A nanobody against a Nocardioides immunity protein

The target was a contact-dependent growth inhibition system immunity protein from Nocardioides, possibly one domain of it.

Target sequence: MSAFELLGGAYFYQTWSYDYPTPEAVVTHFLDDEPESVVELLTEVDRFIASDLSESQLDDVLDKAGFCYSPRLDGRTNRGWLEVVAAMSARHVLRLPPEHD

Starting nanobody (VHH, 125 residues): QVQLQESGGGLVQAGGSLRLSCAASGRNFRIYEMGWFRKAPGKEREFVAAIDVIIGEIYYADSVKGRFAFSRDNAKNTVYLQMNSLKPEDTAVYYCVALVINIDNPDEPYAFVYWGQGTQVTVSS

The predicted pose of the binder on its target:
């Protein structure tokens, strides 16, 4: 299971919006819970952002990964939301404790 | 590969100002975050300020908020840190840092954190 599939399937569950005020709050929880997956998540999301996939094809990418969140039904583009996820992931990497020598 | 070059450090009296610069050079990368960390003698390395390059959001450590101003020149892959109202406790080596996706092999991109060599900032009382 990839980091993207873990985010979608385990964190963006059917009732996530009752437990979290925003999709970004879900992502924050994931990044804090799964620090070992953050670099993989960033890498996967970057590939989707840089791709030639249409917004409709990105709907399918999210659905296949198990997301019960649709950025397009939330008034956003899929690509725009994925850019937010990438930015949050990158910021989290830089705020991690200093790496050992 | 990516290289980070810091400049602008030096000696300044308390209450003074300095402006740090960091230029990123190289090829086959996408920058997601650039920023500054600092290391003072006897202290852990600490976060100072950074920008999310994609969204454009700038964020600061609480200890520098209101005194330091971060900016970016997109055309040159260069970031700046304007440091005002400097205090002796700001004395440290300041490191530029960048989180990038390396795309030397487009089929196998990878994330990497690059660090500059550091620039000394010394604030005398």
């Amino acid at each position: 299971m990839s980091a993207f599939e873990l985010l979608g399937g385990a964190y963006f569950y059917q009732t996530w919006s009752y437990d979290y005020p925003t999709p970004e709050a879900v992502v924050t929880h994931f990044l804090d819970d799964e620090p070992e997956s953050v670099v993989e998540l960033l890498t996967e999301v970057d590939r989707f952002i840089a791709s030639d996939l249409s917004e409709s094809q990105l709907d399918d990418v999210l659905d296949k990964a198990g997301f019960c969140y649709s950025p397009r039904l939330d008034g956003r583009t899929n690509r725009g939301w994925l850019e937010v996820v990438a930015a949050m992931s990158a910021r989290h990497v830089l705020r991690l404790p200093p790496e050992h020598d | 590969q990516v290289q980070l070059q810091e400049s602008g450090g030096g000696l300044v009296q308390a209450g003074g100002s300095l402006r740090l610069s960091c230029a990123a050079s190289g090829r086959n990368f996408r920058i997601y975050e650039m920023g500054w960390f600092r290391k003072a003698p006897g202290k852990e390395r600490e976060f100072v300020a950074a920008i999310d390059v994609i969204i454009g959001e700038i964020y600061y450590a609480d200890s520098v908020k209101g005194r330091f101003a971060f900016s970016r020149d997109n055309a040159k892959n260069t970031v700046y840190l304007q440091m005002n109202s400097l205090k002796p406790e700001d004395t440290a080596v300041y490191y530029c840092v960048a989180l990038v996706i390396n795309i030397d092999n487009p089929d196998e991109p990878y994330a990497f954190v690059y660090w500059g060599q550091g620039t000394q900032v010394t604030v005398s009382s």

The starting design lay across two helical stretches of the target. In CDR1, binder R30 formed a salt bridge with target D46, which also hydrogen-bonded to binder Y32. CDR2 rested along target E83, V84, A87 and R91, with binder E57 pairing with that arginine. In CDR3, binder L99 and I101 shared target L42, and L99 also reached A90, V93 and L94.

All structures and effects were computed by comparing predicted interfaces, and none was measured. Numbering is sequential along each chain. Every replacement was made in the binder, on the best design so far, called the template.

1. Entry note: the R30->T variant was predicted to bind less tightly than the template. Binder R30 had paired with target D46, and the variant could not be placed reliably. Threonine is short and neutral, so the lost charge pair was the likely cost.

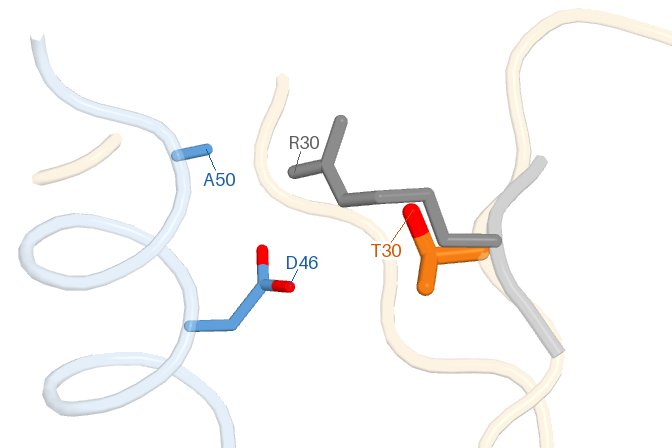
R30->T laid onto the earlier design's pose near target D46 and A50, with the old side chain gray, the new one orange and target residues blue. In every panel, a dashed line is a polar contact in that particular model; the text goes by what most predictions agree on, which may be fewer bonds.

2. With L99->W, predicted affinity fell sharply. Binder L99 had nestled among target L42, A90, V93 and L94, whereas the tryptophan design had no dependable pose. The double ring was probably too bulky for this nonpolar patch.

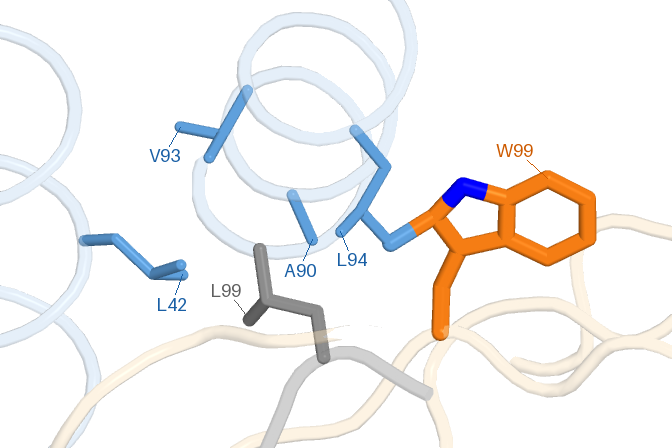
L99->W with target L42, A90, V93 and L94.

3. The R30->Q + D52->F + V97->I + P109->L variant showed greatly reduced binding in the model. The original residues had met target D46, A87, L94 and R47, respectively, and the new arrangement was uncertain. The charge at binder position 30 was gone again and three side chains had grown, but their effects could not be separated.

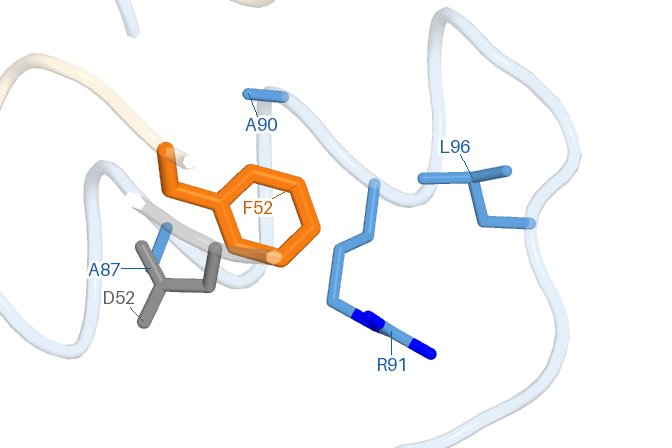
D52->F with target A87, A90, R91 and L96.

4. For N102->I, the predicted strength of binding grew greatly, and this design became the template. Neither side chain kept steady contact with the target. Elsewhere, binder I55 gained target A87 and binder I101 gained T43, while binder E33 lost its hydrogen bond to the R91 backbone and binder V97 lost its hold on L94. These shifts did not readily explain so large a gain. Isoleucine may have acted indirectly, by shaping CDR3.

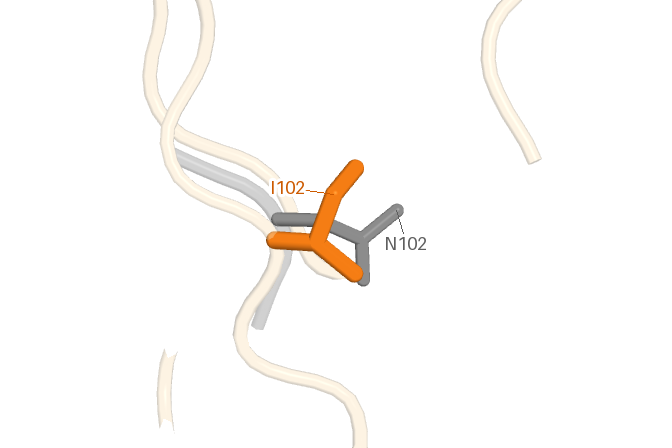
N102->I, with no target residue close enough to be drawn.

5. The Y32->R + Y59->D + L99->I + A111->L variant was predicted to bind far less tightly than the template. No trustworthy pose emerged. The set removed the tyrosines that hydrogen-bonded to target D46 and R91, reshaped the leucine against target A90, V93 and L94, and enlarged an alanine that had grazed target V39, L42 and T43. Any of these could have contributed.

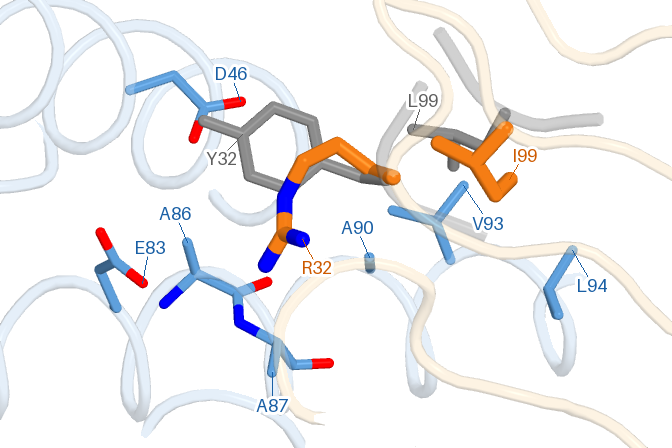
Y32->R and L99->I with target D46, E83, A86, A87, A90, V93 and L94.

6. With Y32->R alone, computed affinity dropped steeply. Binder Y32 had lain against target L42, D46 and A86 and hydrogen-bonded to D46. Arginine kept A86 and formed a salt bridge with target E83, but gave up L42 and D46, and binder I101 lost target T43. The new charge pair apparently could not replace a ring and hydroxyl that engaged both helical stretches.

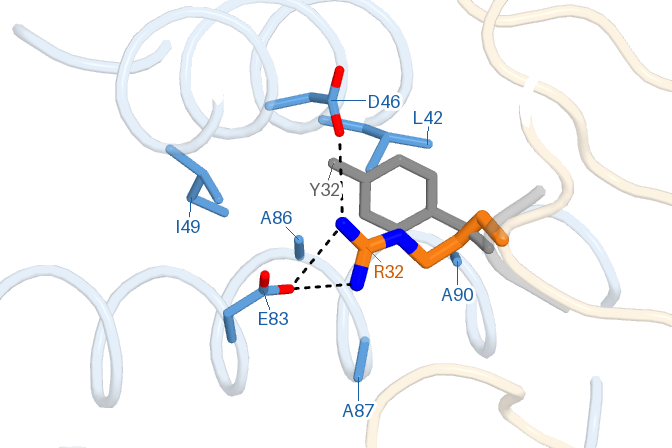
Y32->R with target L42, D46, I49, E83, A86, A87 and A90.

7. The D52->R variant showed much weaker predicted binding. Binder D52 had sat against target A87, and the variant's position could not be settled. A long, positive side chain may have been crowded there and repelled by target R91, one helical turn away.

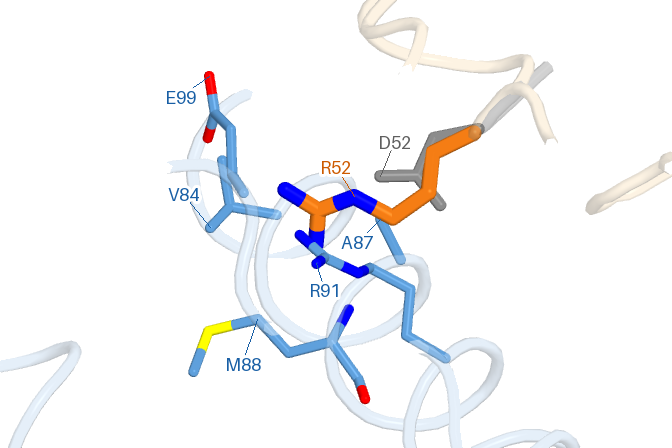
D52->R laid onto the earlier design's pose near target V84, A87, M88, R91 and E99.

8. For E33->F, the modelled strength of binding shrank greatly. Binder E33 had touched target A90, R91 and L94. Phenylalanine kept R91 and L94 but lost A90, and binder I101 came away from target T43. The rigid ring probably fitted poorly against the helix, despite its largely nonpolar surroundings.

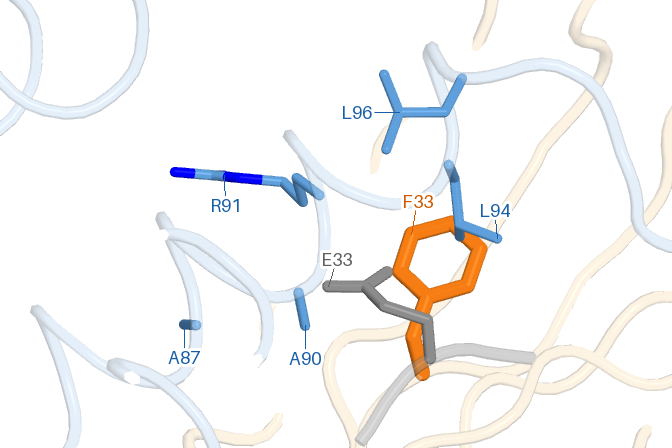
E33->F with target A87, A90, R91, L94 and L96.

9. The I55->V variant was predicted to bind less tightly than the template. Binder I55 had rested on target E83 and A87, which valine only brushed. Being one carbon shorter, it seemingly lacked the reach to cover this surface.

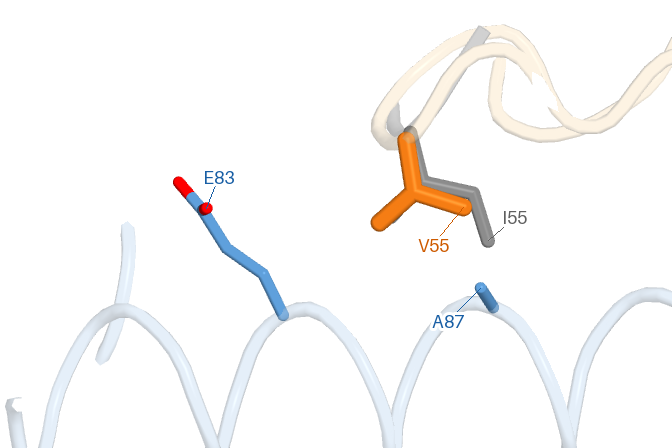
I55->V with target E83 and A87.

10. With I55->P, expected affinity fell a long way. Proline made no lasting contact with target E83 or A87. Binder D52 gained a salt bridge with target R91, but binder P109 lost target R47. Besides being short, proline restricts the backbone and may have distorted CDR2, which would explain a larger loss than with valine.

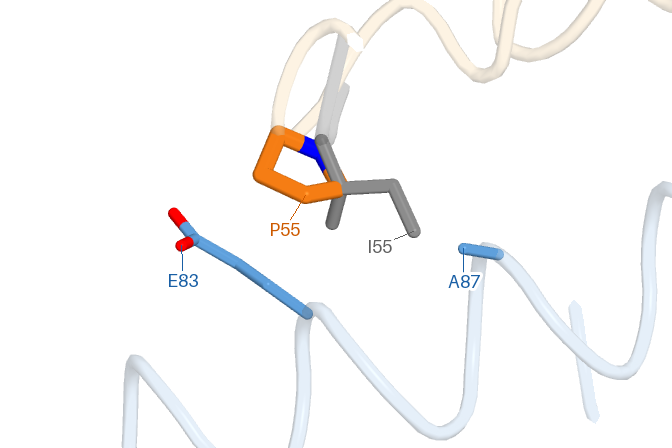
I55->P with target E83 and A87.

11. The A111->K variant showed severely reduced binding in the prediction. Binder A111 had sat at the edge of contact with target V39, L42 and T43, and no reliable complex was obtained with lysine. A long, charged side chain was probably hard to accommodate against this mostly nonpolar surface.

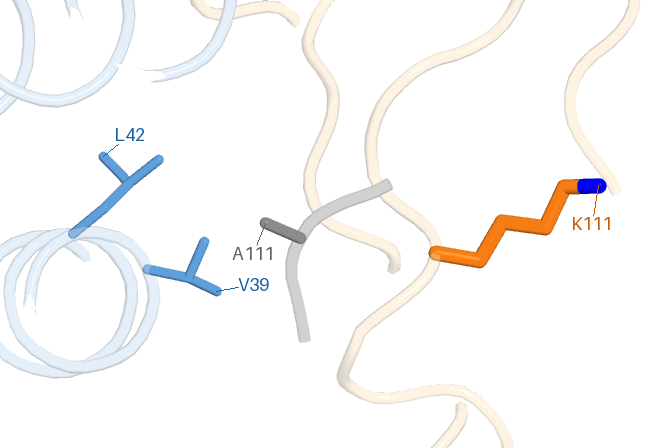
A111->K laid onto the earlier design's pose near target V39 and L42.

12. For E33->I, the predicted strength of binding grew, and the replacement was carried into the template. Isoleucine kept target A90, R91 and L94 and added L96, while binder Y32 gained target A90. Set beside the phenylalanine result, this suggested that shape mattered as well as hydrophobicity: a compact, branched side chain suited the site better than either a carboxylate or a ring.

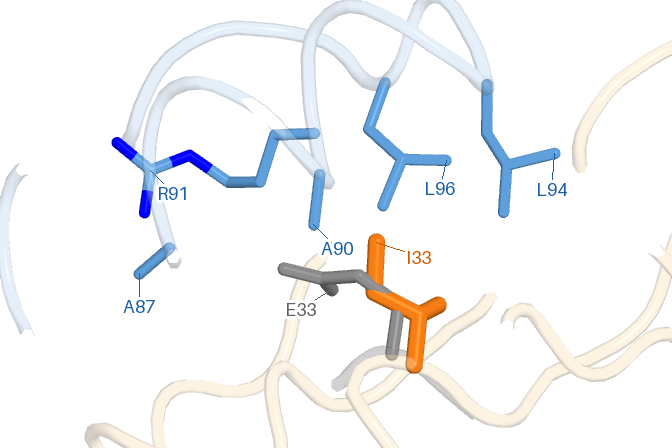
E33->I with target A87, A90, R91, L94 and L96.

13. The I54->F + Y59->K + V97->A + D107->Q variant was predicted to bind much less tightly than the template. Binder Y59 had hydrogen-bonded to target R91 and lain against R91, P98 and E99, whereas lysine merely skimmed R91. Binder A97 lost a faint contact with target L94, and Q107 stayed as marginal to target R47 as D107 had been. Binder F54 kept target E83 and added I49, and binder L99 regained target L42. The missing tyrosine was a plausible cause, but it was not tested alone.

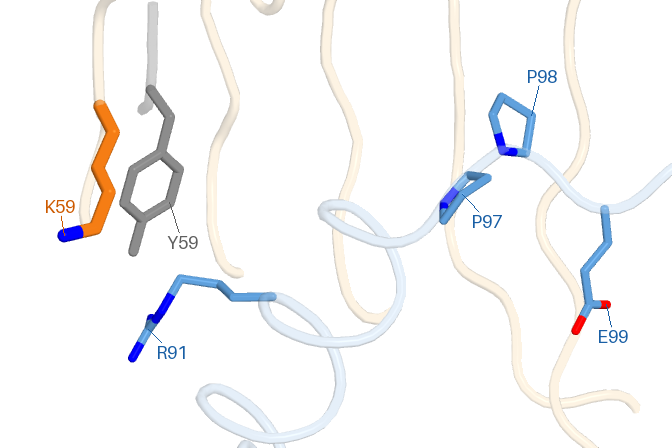
Y59->K with target R91, P97, P98 and E99.

14. With I33->L + I55->M + Y59->Q + P109->V, computed affinity fell heavily. Binder L33 lost target A90, and M55 traded target A87 for E83. Binder Q59 hydrogen-bonded to target R91 and the backbone of P97 and P98, but lacked the ring's packing. Binder V109 added target T43 and L99 added L42, while binder Y32 and D52 lost A90 and A87, respectively. Looser contact with those two target alanines may have outweighed the new hydrogen bonds, though no single replacement could be blamed.

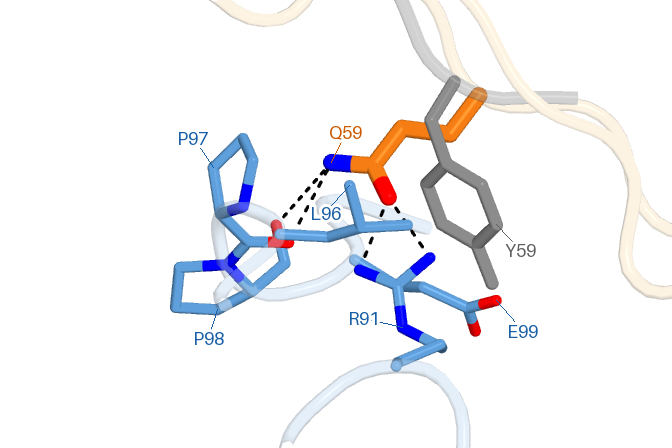
Y59->Q with target R91, L96, P97, P98 and E99.

15. The L99->Y variant showed far weaker modelled binding. Tyrosine retained the leucine's contacts with target A90, V93 and L94 and added L42, so the contacts alone did not explain the loss. Together with the tryptophan result, it suggested that a large aromatic side chain strained the fit.

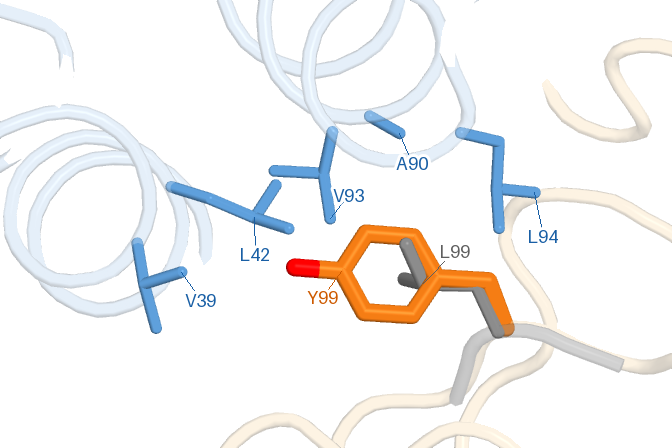
L99->Y with target V39, L42, A90, V93 and L94.

16. For F29->Y + V100->A + A111->V + F112->K, the predicted strength of binding grew, and all four replacements entered the template. Binder V111 sat firmly against target V39 and L42, which alanine had only grazed. The other three positions had no steady target contact before or after. Binder Y32 lost target A90, and P109 lost R47. A small nonpolar side chain filling the gap at position 111 was a reasonable explanation, but indirect effects of the others could not be excluded.

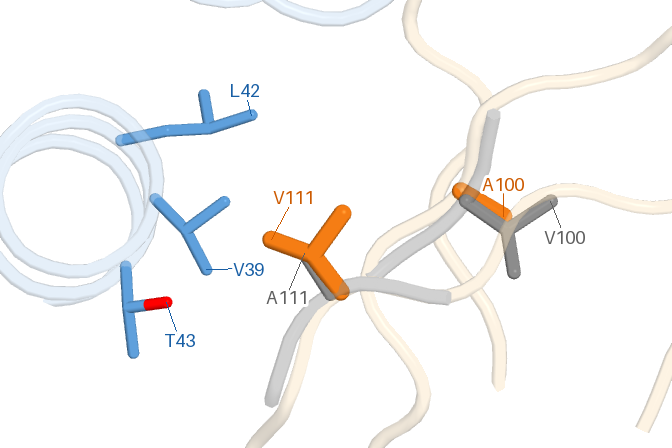
A111->V and V100->A with target V39, L42 and T43.

17. The I33->A variant was predicted to bind less tightly than the template, which was kept. Binder I33 had covered target A90, R91, L94 and L96, while alanine made only glancing contact with A90 and L94. Target L96 met binder A50 in place of F37, and binder I55 gained target V84. These adjustments apparently did not fill the space left by isoleucine.

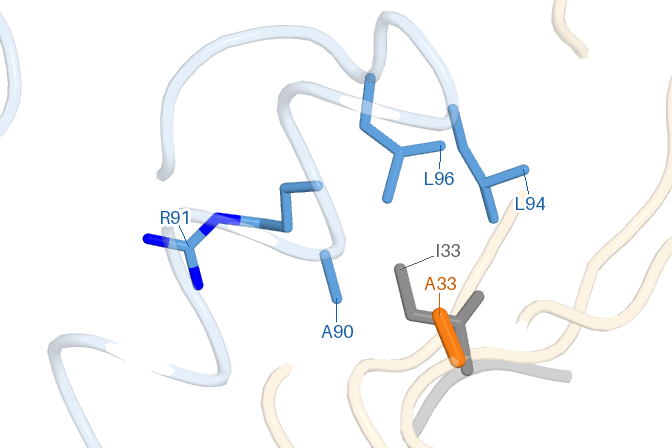
I33->A with target A90, R91, L94 and L96.

The best overall was design 16, carrying F29->Y + E33->I + V100->A + N102->I + A111->V + F112->K. It was predicted to bind far more tightly than the starting design, and its interface was modelled with confidence.

Final sequence: QVQLQESGGGLVQAGGSLRLSCAASGRNYRIYIMGWFRKAPGKEREFVAAIDVIIGEIYYADSVKGRFAFSRDNAKNTVYLQMNSLKPEDTAVYYCVALAIIIDNPDEPYVKVYWGQGTQVTVSS

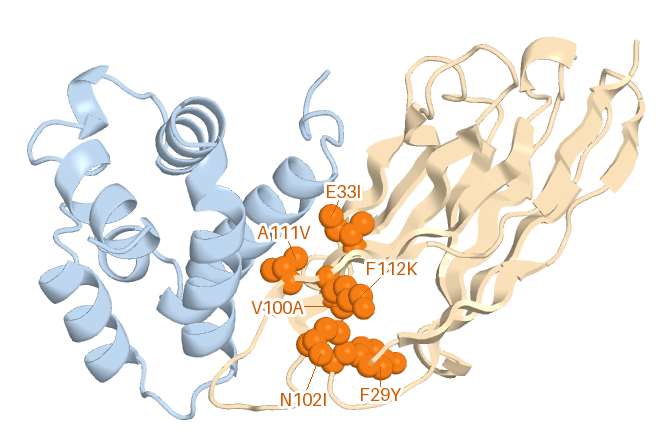
The whole final complex, with the target pale blue, the binder pale orange and the side chains that differ from the start as orange spheres.

For this target, the predictions favored medium-sized aliphatic side chains on the nonpolar helix faces: binder I33 against target A90, R91, L94 and L96, binder L99 against A90, V93 and L94, and binder I55 against E83 and A87. They also favored I102, although it made no steady contact. Binder V111, against target V39 and L42, was supported only as part of a group.

Among polar contacts, the predictions favored binder R30 and Y32 at target D46, and D52 over arginine beside target A87. Binder E57 and Y59 held target R91 in the final model, though neither was tested alone.

The replacements to avoid, on these predictions, were large aromatics at binder positions 33 and 99, shorter side chains at 30, 33 and 55, and long positive ones at 32, 52 and 111. A new salt bridge or hydrogen bond was no assurance of tighter predicted binding when close packing was lost along with it.